# Substitutions in a minibinder against a NIL domain-containing protein

Target, a NIL domain-containing protein from a Planctomycetota bacterium: MKRKLFCTIPQKLIKQPLLFTLVNRFNVVPNIRGASVTETIAILSLELEGDDANVEKAVQYLIDEGIQVEHLDEGEERPVG

Starting design, a 78-residue minibinder: QNHHAKDPLDVIKEYYGGEGEINVAAQMKKEGNKIKFRFRVSPKGSSDLEKMKWFEVEVDDDDEEALAEKILEALKKQ

The two are predicted to dock like this:
């Protein structure tokens, strides 16, 4: 499965290794198509590739951490900047 | 004592410092016990991101702290 997400991440949450956690804990492959990173927030166009169950768990992890997550349609592009 | 690994996005943002938006693209690929990261960074806006070169770092999958060090080293070489 390849899942396209649009994520809004408060800066304080990137004080922890989100990308590394996605790879190691959930065994998914994250791909940041683009990210706008400021002092207060990071806005990401993020793709997660992996087994269906692992991707679903990874998305739930992001939500549980307090990240705003929107699902994008296949082929949908949304600028981060 | 409080060794908290930071996300690559935070490492890159702090490297450029100051106020303002940075733009990042990142790709990851796990190969065995190693993770390869590729980054492309534009410190002045998204329109320049496509003109920036990719830089690559590789770390063991259990070595979160090495990732930050290697990203900083790669950024210093640009």
């Amino acid at each position: 499965m390849k899942r396209k997400l649009f994520c809004t991440i408060p800066q304080k949450l990137i004080k922890q290794p989100l990308l590394f956690t996605l790879v190691n804990r959930f065994n998914v492959v994250p791909n940041i198509r683009g990210a706008s990173v400021t002092e207060t927030i990071a806005i990401l166009s993020l793709e997660l590739e992996g087994d269906d169950a692992n991707v679903e768990k990874a998305v739930q992890y992001l939500i549980d951490e307090g990240i705003q997550v929107e699902h994008l349609d296949e082929g949908e592009e949304r600028p981060v900047g | 004592q409080n060794h908290h690994a930071k996300d690559p996005l935070d490492v890159i943002k702090e490297y450029y410092g100051g106020e303002g938006e940075i733009n990042v693209a990142a790709q990851m690929k796990k190969e065995g016990n190693k993770i390869k990261f590729r980054f492309r960074v534009s410190p002045k806006g998204s329109s320049d991101l496509e003109k920036m070169k990719w830089f690559e770092v590789e770390v063991d999958d259990d070595d979160e702290e090495a990732l930050a060090e290697k990203i900083l080293e790669a950024l210093k070489k640009q």

Nothing was measured in a lab: every structure and every effect came from a computational prediction.

The site combined a strand edge with a neighbouring helix. The binder's first strand paired with that edge through backbone hydrogen bonds from Ile22, Val24 and Ala26 to target Val37, Ala35 and Ile32, respectively. Binder Leu9 lay against the adjoining hydrophobic surface. On the target helix, Leu19, Phe20 and Val23 formed a nonpolar patch covered by binder residues including Pro8, Met28 and Ile35. Below, target residues are always marked as such, and all others belong to the binder.

## 1. p.Ile35Val and p.Glu64Trp

In the starting design, Ile35 on the second strand rested on target Phe20 and Val23, and Glu64 on the second helix met target Pro17 and Phe20. The predicted change in binding for this variant was a large decrease.

Val35 made no lasting contact, while Trp64 lay against target Phe20 and Asn24. Asp7 also lost its backbone hydrogen bonds to target Ile14 and Gln16. Shortening one side chain and enlarging the other may have spoiled the fit over the target helix, although their effects could not be separated. The starting design was kept.

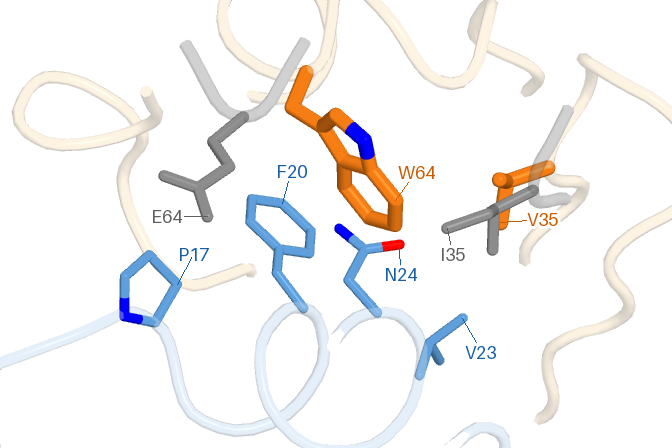
Close-up of p.Ile35Val and p.Glu64Trp, with old side chains in gray, new ones in orange, and target Pro17, Phe20, Val23 and Asn24 in blue. In every panel, a dashed line is a polar contact in that particular model; some don't hold up in repeat predictions, and the text doesn't count them.

## 2. p.Phe37Asp and p.Glu64Arg

Phe37, on the second strand, only grazed target Phe20, which Glu64 contacted along with target Pro17. The model returned essentially unaltered binding, and neither substitution was kept.

Asp37 had no stable partner. Arg64 stayed on target Phe20 and hydrogen-bonded to target Asn24, suggesting that a long, flexible side chain of either charge could serve here. Asp7 lost the same backbone bonds as in variant 1, so their loss alone probably did not explain that decline.

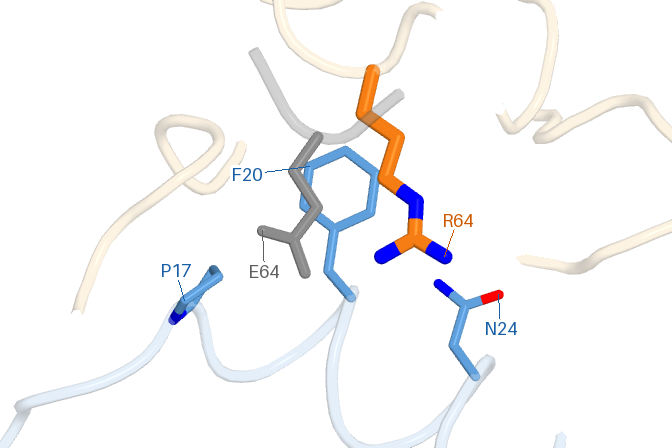
The p.Glu64Arg substitution beside target Pro17, Phe20 and Asn24.

## 3. p.Ile22Val

Ile22 met target Val37 through both side-chain packing and a backbone hydrogen bond. Predicted affinity with valine was about the same, so the starting design remained.

Val22 kept the hydrogen bond but gave up the packing, and Glu19 no longer rested on target Glu39. Valine is β-branched like isoleucine and suits a strand, which probably preserved the pairing.

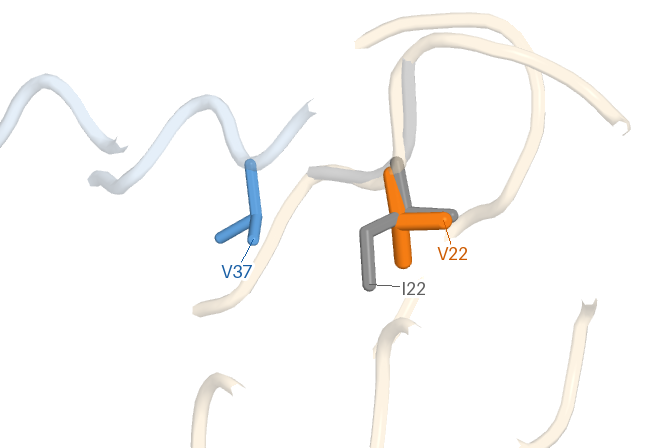
The p.Ile22Val substitution beside target Val37.

## 4. p.Asp10Ala and p.Glu64Gln

Asp10, on the first helix, hydrogen-bonded to target Gln11, touched target Ile14 and formed a salt bridge with target Lys15. Glu64 lay on target Pro17 and Phe20. Under these substitutions, predicted binding was better, and the variant became the best design so far.

Ala10 kept none of those contacts, and Glu14 also lost its salt bridge to target Lys15. Gln64 packed as glutamate had. Meanwhile, Met28 gained contact with target Phe20 and a backbone hydrogen bond with target Pro30, and Gln27 reached target Val29. Removing two charges may have eased burial and let the strand pairing extend, but neither substitution could be credited alone.

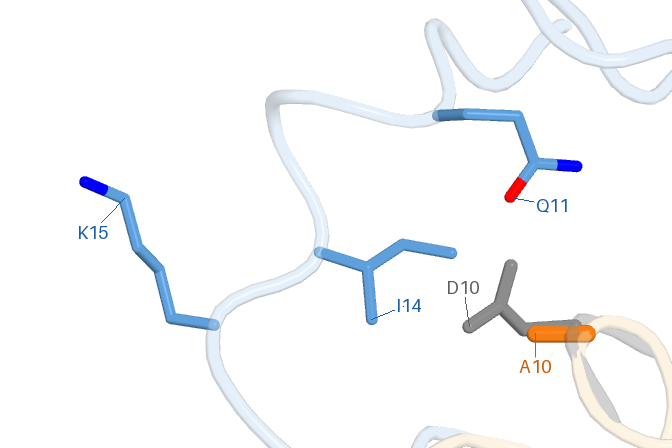
The p.Asp10Ala substitution with target Gln11, Ile14 and Lys15.

## 5. p.Leu9Asp and p.Glu19Asp

Leu9, on the first helix, sat against target Ile32 and Leu44, while the loop residue Glu19 brushed target Glu39. The computed change in binding was a steep decrease, and the pair was dropped.

Asp9 only skimmed target Leu19 and Val37, and Asp19 had no persistent contact. Ile22 lost both its hydrogen bond and its packing with target Val37. The likeliest cause was the carboxylate at position 9, which would be costly to strip of water against a hydrophobic surface.

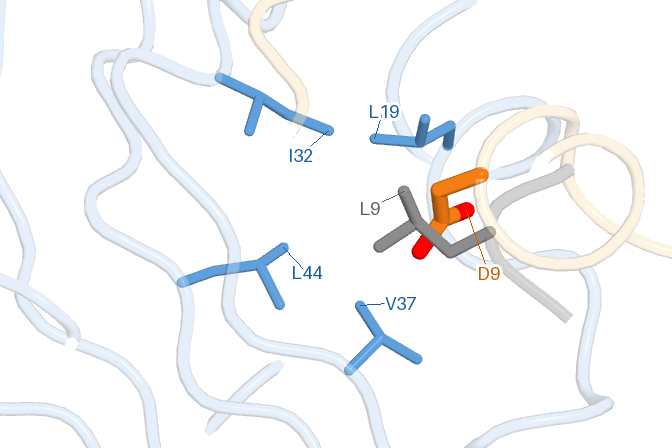
The p.Leu9Asp substitution among target Leu19, Ile32, Val37 and Leu44.

## 6. p.Glu19Asp and p.Phe37Tyr

Both original residues made marginal contacts, Glu19 with target Glu39 and Phe37 with target Leu19. The model indicated impaired binding, leaving variant 4 in place.

Asp19 sat near the like charge of target Glu39, and Tyr37 grazed target Phe20. Gln27 and Lys29 came off target Val29, and Met28 traded packing on target Phe20 for target Pro30. Charge repulsion, or a new hydroxyl beside the nonpolar patch, could have shifted the strand.

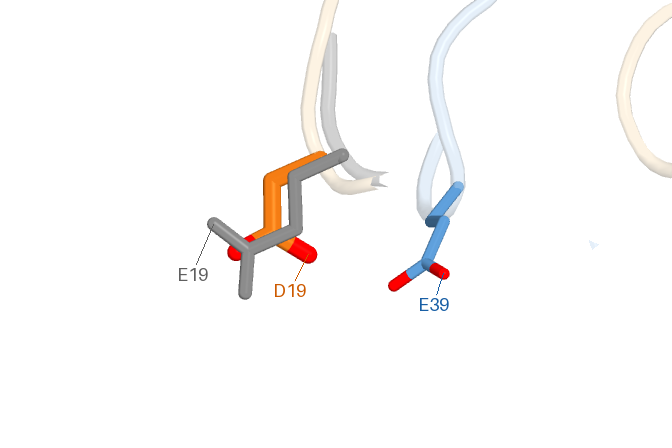
The p.Glu19Asp substitution beside target Glu39.

## 7. p.Asn23Phe and p.Lys29Phe

On the first strand, Asn23 lightly touched target Ala35 and Ser36, and Lys29 leaned on target Val29. Predicted affinity was effectively unaltered, and the variant was set aside.

Phe23 contacted target Ser36 and Gly81, Phe29 stayed on target Val29, and Asp7 regained its backbone bond to target Ile14. The rings apparently fitted, but these small partners may have offered little extra hydrophobic surface to bury.

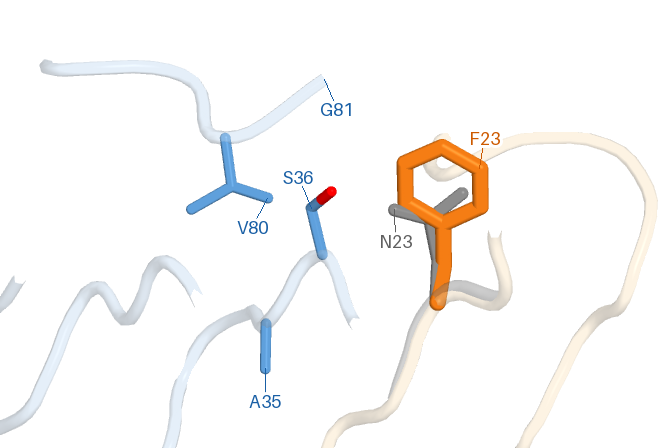
The p.Asn23Phe substitution with target Ala35, Ser36, Val80 and Gly81.

## 8. p.Ile22Phe and p.Phe55Val

Ile22 was paired with target Val37, whereas Phe55, on the third strand, had no regular contact with the target. With both replaced, modelled binding was worse, and neither change was retained.

Phe22 still touched target Val37 but lost the backbone hydrogen bond, and Glu21 let go of target Ser36. Val55 remained off the interface. Since valine at position 22 had kept that bond and been tolerated, the bulky ring plausibly disturbed the pairing, though an effect of Val55 on the fold could not be excluded.

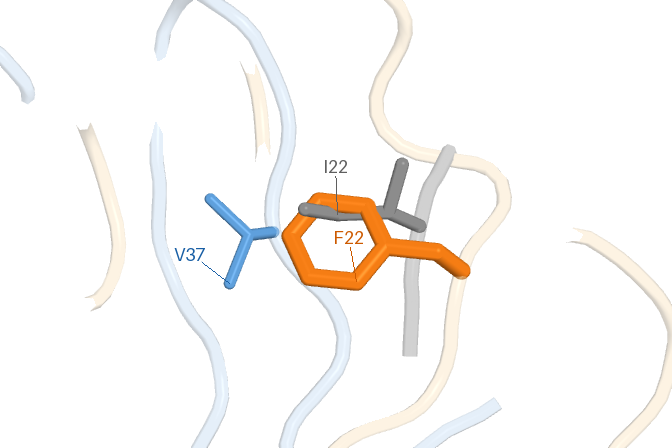
The p.Ile22Phe substitution beside target Val37.

## 9. p.Asp7Val

From the loop before the first helix, Asp7 hydrogen-bonded to the backbone of target Leu18 and Leu19, capping the start of the target helix. No appreciable change in binding was predicted, and Asp7 stayed.

Val7 instead lay against target Lys15, Gln16 and Pro17, while Gln64 lost contact with that proline. The new packing may have roughly compensated for the missing cap.

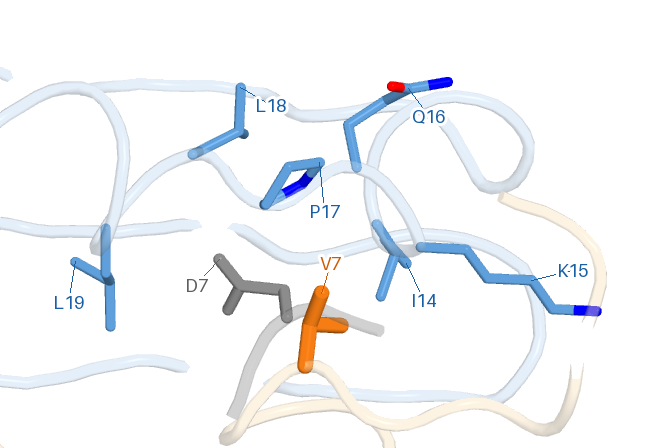
The p.Asp7Val substitution along the target segment from Ile14 to Leu19.

## 10. p.Glu19Asp and p.Ser46Asn

Glu19 brushed target Glu39, and Ser46, in another loop, had no consistent target partner. The model reported binding much as before, so variant 4 remained the best design so far.

Asp19 made no lasting contact, Asn46 just reached target Val80 and Gly81, and Gln27 picked up target Asn31. The tolerance of Asp19 here pointed toward Asp9 and Tyr37 as the main liabilities in variants 5 and 6, without proving it.

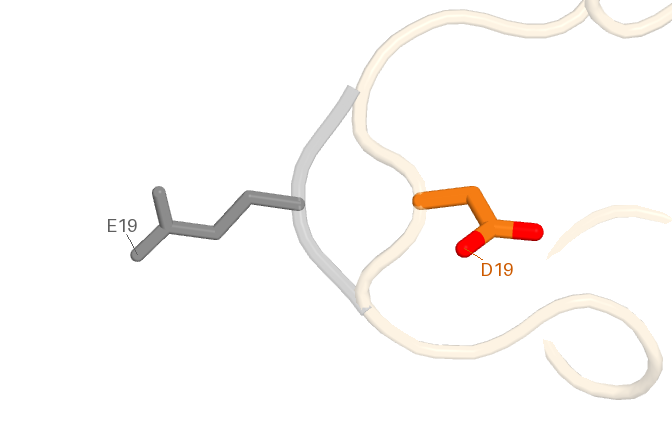
The p.Glu19Asp substitution, with the old binder laid onto the new pose and no target residue near enough to draw.

## 11. p.Asp7Glu and p.Asn23Leu

Asp7 capped the backbone of target Leu18 and Leu19, and Asn23 made faint contact with target Ala35 and Ser36. Affinity was predicted to improve, and both substitutions were carried forward into the best design so far.

Glu7 preserved the cap and added packing against target Ile14, Leu18 and Leu19. Leu23 settled on target Ser36. Glutamate's extra methylene may have allowed a closer fit while leucine covered the strand, but their separate shares were unknown.

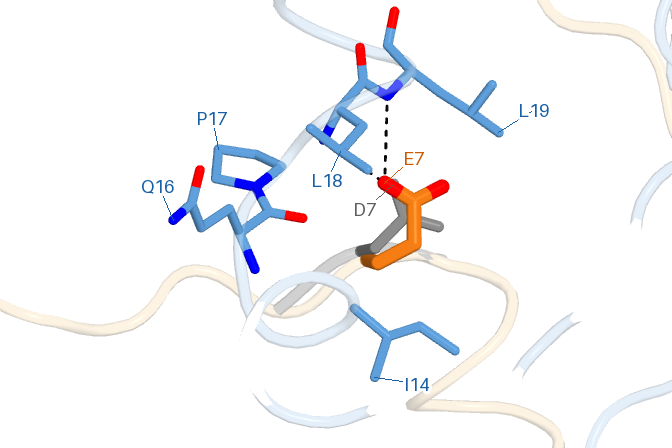
The p.Asp7Glu substitution with target Ile14, Gln16, Pro17, Leu18 and Leu19.

## 12. p.Lys13Arg and p.Leu23Pro

Lys13, on the first helix, stretched along target Val37, Thr38 and Glu39, and Leu23 rested on target Ser36. Under this pair, binding was expected to be worse, and variant 11 was kept.

Arg13 hydrogen-bonded to the backbone of target Val37 but left target Glu39. Pro23 only grazed target Ala35, and Ile22 lost its packing on target Val37. Proline restricts the backbone and lacks an amide hydrogen, so it probably distorted the pairing strand, although Arg13 may also have contributed.

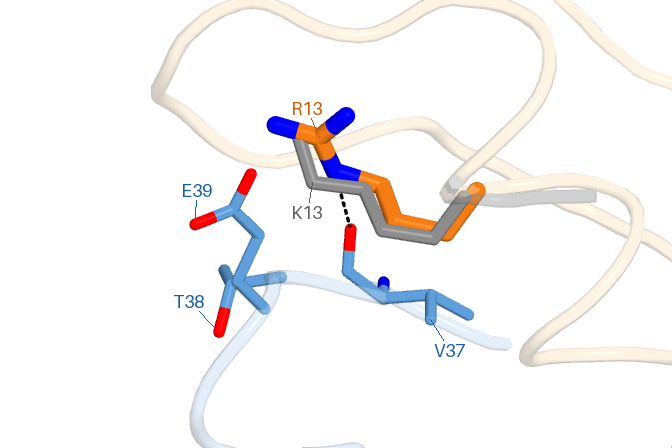
The p.Lys13Arg substitution beside target Val37, Thr38 and Glu39.

## 13. p.Ala5Gln and p.Met28Ser

Ala5, in the opening loop, skimmed target Lys15, Gln16 and Pro17. Met28, on the first strand, covered target Leu19, Phe20 and Val23 and shared a backbone hydrogen bond with target Pro30. The predicted effect on binding was a decrease, and the variant was discarded.

Gln5 packed against target Pro17. Ser28 held on to target Pro30 but left the helix patch, and Glu7 and Pro8 lost their packing on target Leu19. A small polar residue likely could not replace methionine's hydrophobic reach, even with the backbone bond intact.

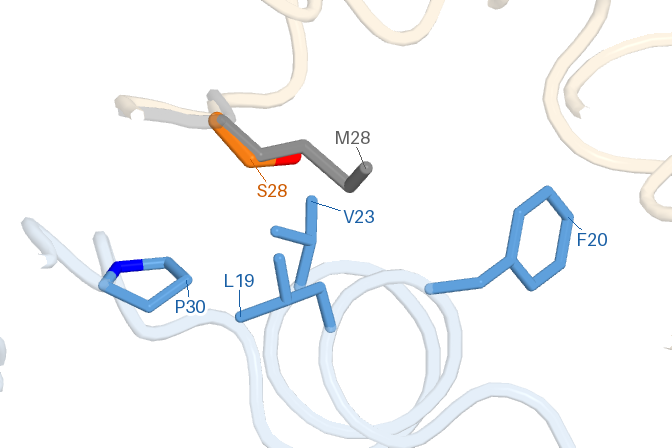
The p.Met28Ser substitution with target Leu19, Phe20, Val23 and Pro30.

## 14. p.Glu21Pro and p.Gln64Ala

Just before the first strand, Glu21 hydrogen-bonded to target Ser36 and touched target Thr38. Gln64 lay on target Pro17 and Phe20. The model gave severely impaired binding, and neither substitution was adopted.

The binder could not be placed reliably, so there were no contacts to explain the result. Proline may have bent the entry to the strand while alanine uncovered the target helix, but this remained conjecture.

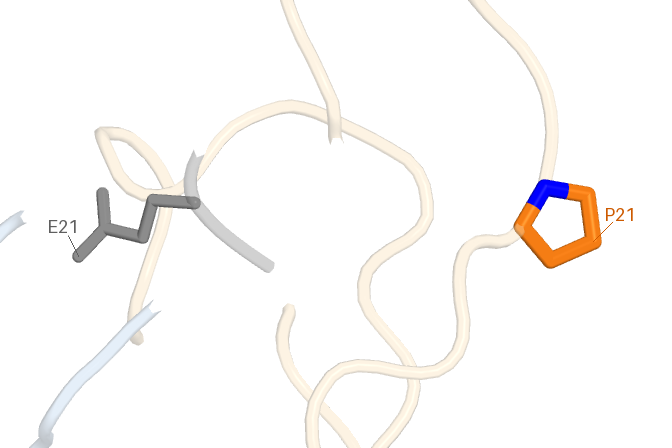
The p.Glu21Pro substitution, with the old binder superposed on the new pose and no target residue within drawing distance.

## 15. p.Glu19Tyr and p.Ile35His

Glu19 scarcely reached target Glu39, while Ile35 sat on target Phe20 and Val23. Computed affinity was compromised, leaving variant 11 as the best design so far.

Tyr19 found no stable partner. His35 kept target Phe20 and hydrogen-bonded to target Asn24, but lost target Val23. As in variant 1, reduced nonpolar coverage from position 35 was a plausible cause, which the new hydrogen bond apparently did not offset.

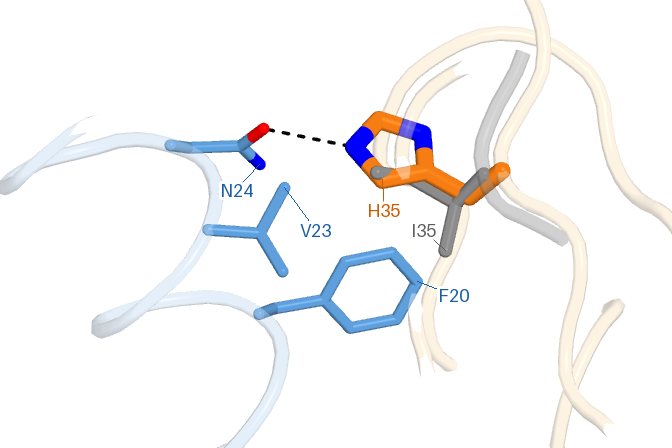
The p.Ile35His substitution beside target Phe20, Val23 and Asn24.

## 16. p.Leu9Ser and p.Ile22Arg

Leu9 now contacted target Ile32, Val37 and Leu44, and Ile22 was paired with target Val37. With these substitutions, predicted binding was far worse, and both were rejected.

Ser9 made only glancing contacts, Arg22 lost hold of the target, and Glu7 stopped packing on target Ile14 and Leu19. New hydrogen bonds from Lys13 to target Val37 and from Gln27 to target Asn31 did not make up the difference. The two polar replacements probably dismantled the hydrophobic cluster supporting the strand pairing.

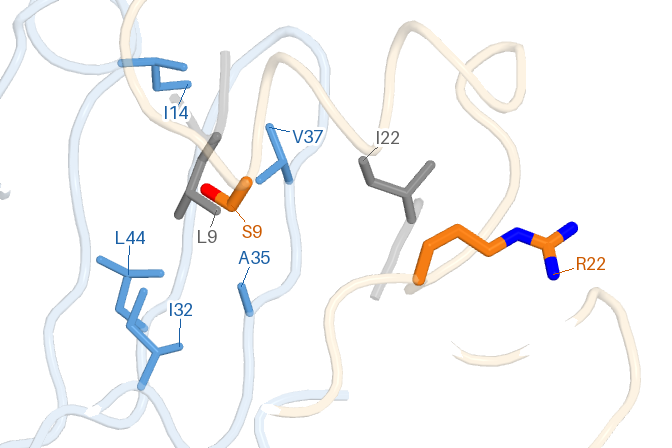
The p.Leu9Ser and p.Ile22Arg substitutions with target Ile14, Ile32, Ala35, Val37 and Leu44.

## 17. p.Phe55Leu

Phe55, on the third strand, had no sustained contact with the target. The modelled change in binding was an increase, making this variant the best design so far.

Leu55 had no sustained contact either, so the interface did not explain the gain. A smaller hydrophobic side chain may have adjusted the binder's own packing.

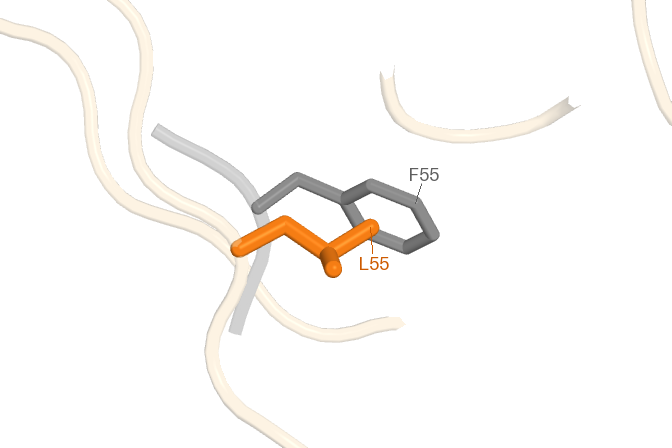
The p.Phe55Leu substitution, with no target residue close enough to show.

## 18. p.Lys6Val and p.Gly20Tyr

Both loop residues touched the target only lightly, Lys6 at target Phe20 and Gly20 at target Val37 and Thr38. The model returned strongly impaired binding, and the pair was not kept.

Val6 grazed target Lys15 and Tyr20 grazed target Val37, while Glu21 and Leu23 both lost packing on target Ser36. Glycine may have permitted a turn into the strand that tyrosine could not adopt, though Val6 was not tested separately.

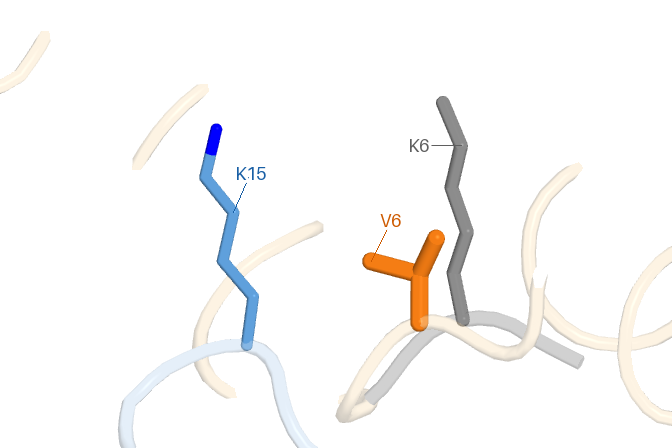
The p.Lys6Val substitution beside target Lys15.

## The final design

Variant 17 was the best overall, carrying p.Asp7Glu, p.Asp10Ala, p.Asn23Leu, p.Phe55Leu and p.Glu64Gln. Its predicted binding was far better than that of the starting design, and its interface was modelled with confidence.

Final sequence: QNHHAKEPLAVIKEYYGGEGEILVAAQMKKEGNKIKFRFRVSPKGSSDLEKMKWLEVEVDDDDQEALAEKILEALKKQ

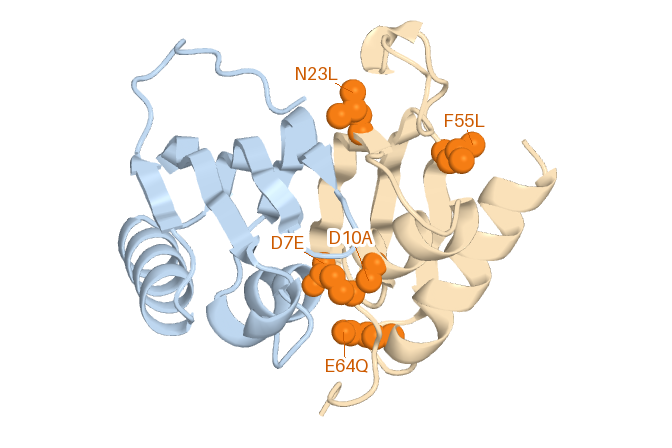
The whole final complex, with the target in pale blue, the binder in pale orange and side chains that differ from the start as orange spheres.

## What this target wants from a binder

The predictions favored a binder strand paired with the target's edge, with positions 22, 24, 26 and 28 bonded to the backbone of target Val37, Ala35, Ile32 and Pro30. Isoleucine or valine suited position 22. They also favored nonpolar side chains beside that strand: leucine at 9 for target Ile32 and Leu44, and methionine at 28 for target Leu19, Phe20 and Val23. Isoleucine at 35 appeared worth keeping, although it was not among the final design's steady contacts.

Around the rim, the preferred combination had Glu7 capping the target helix, Glu21 and Leu23 on target Ser36, alanine at 10, and Gln64 reaching target Phe20 and Asn24. The salt bridges to target Lys15 appeared dispensable. Leucine at 55, away from the interface, gave the only gain traced to a single substitution.

Although the evidence came from paired substitutions, the predictions argued against polar residues at 9, 28 or 35, aromatic or charged residues at 22, proline at 21 or 23, and a bulky replacement for Gly20. Above all, they favored keeping the strand pairing intact and the neighbouring hydrophobic surfaces covered.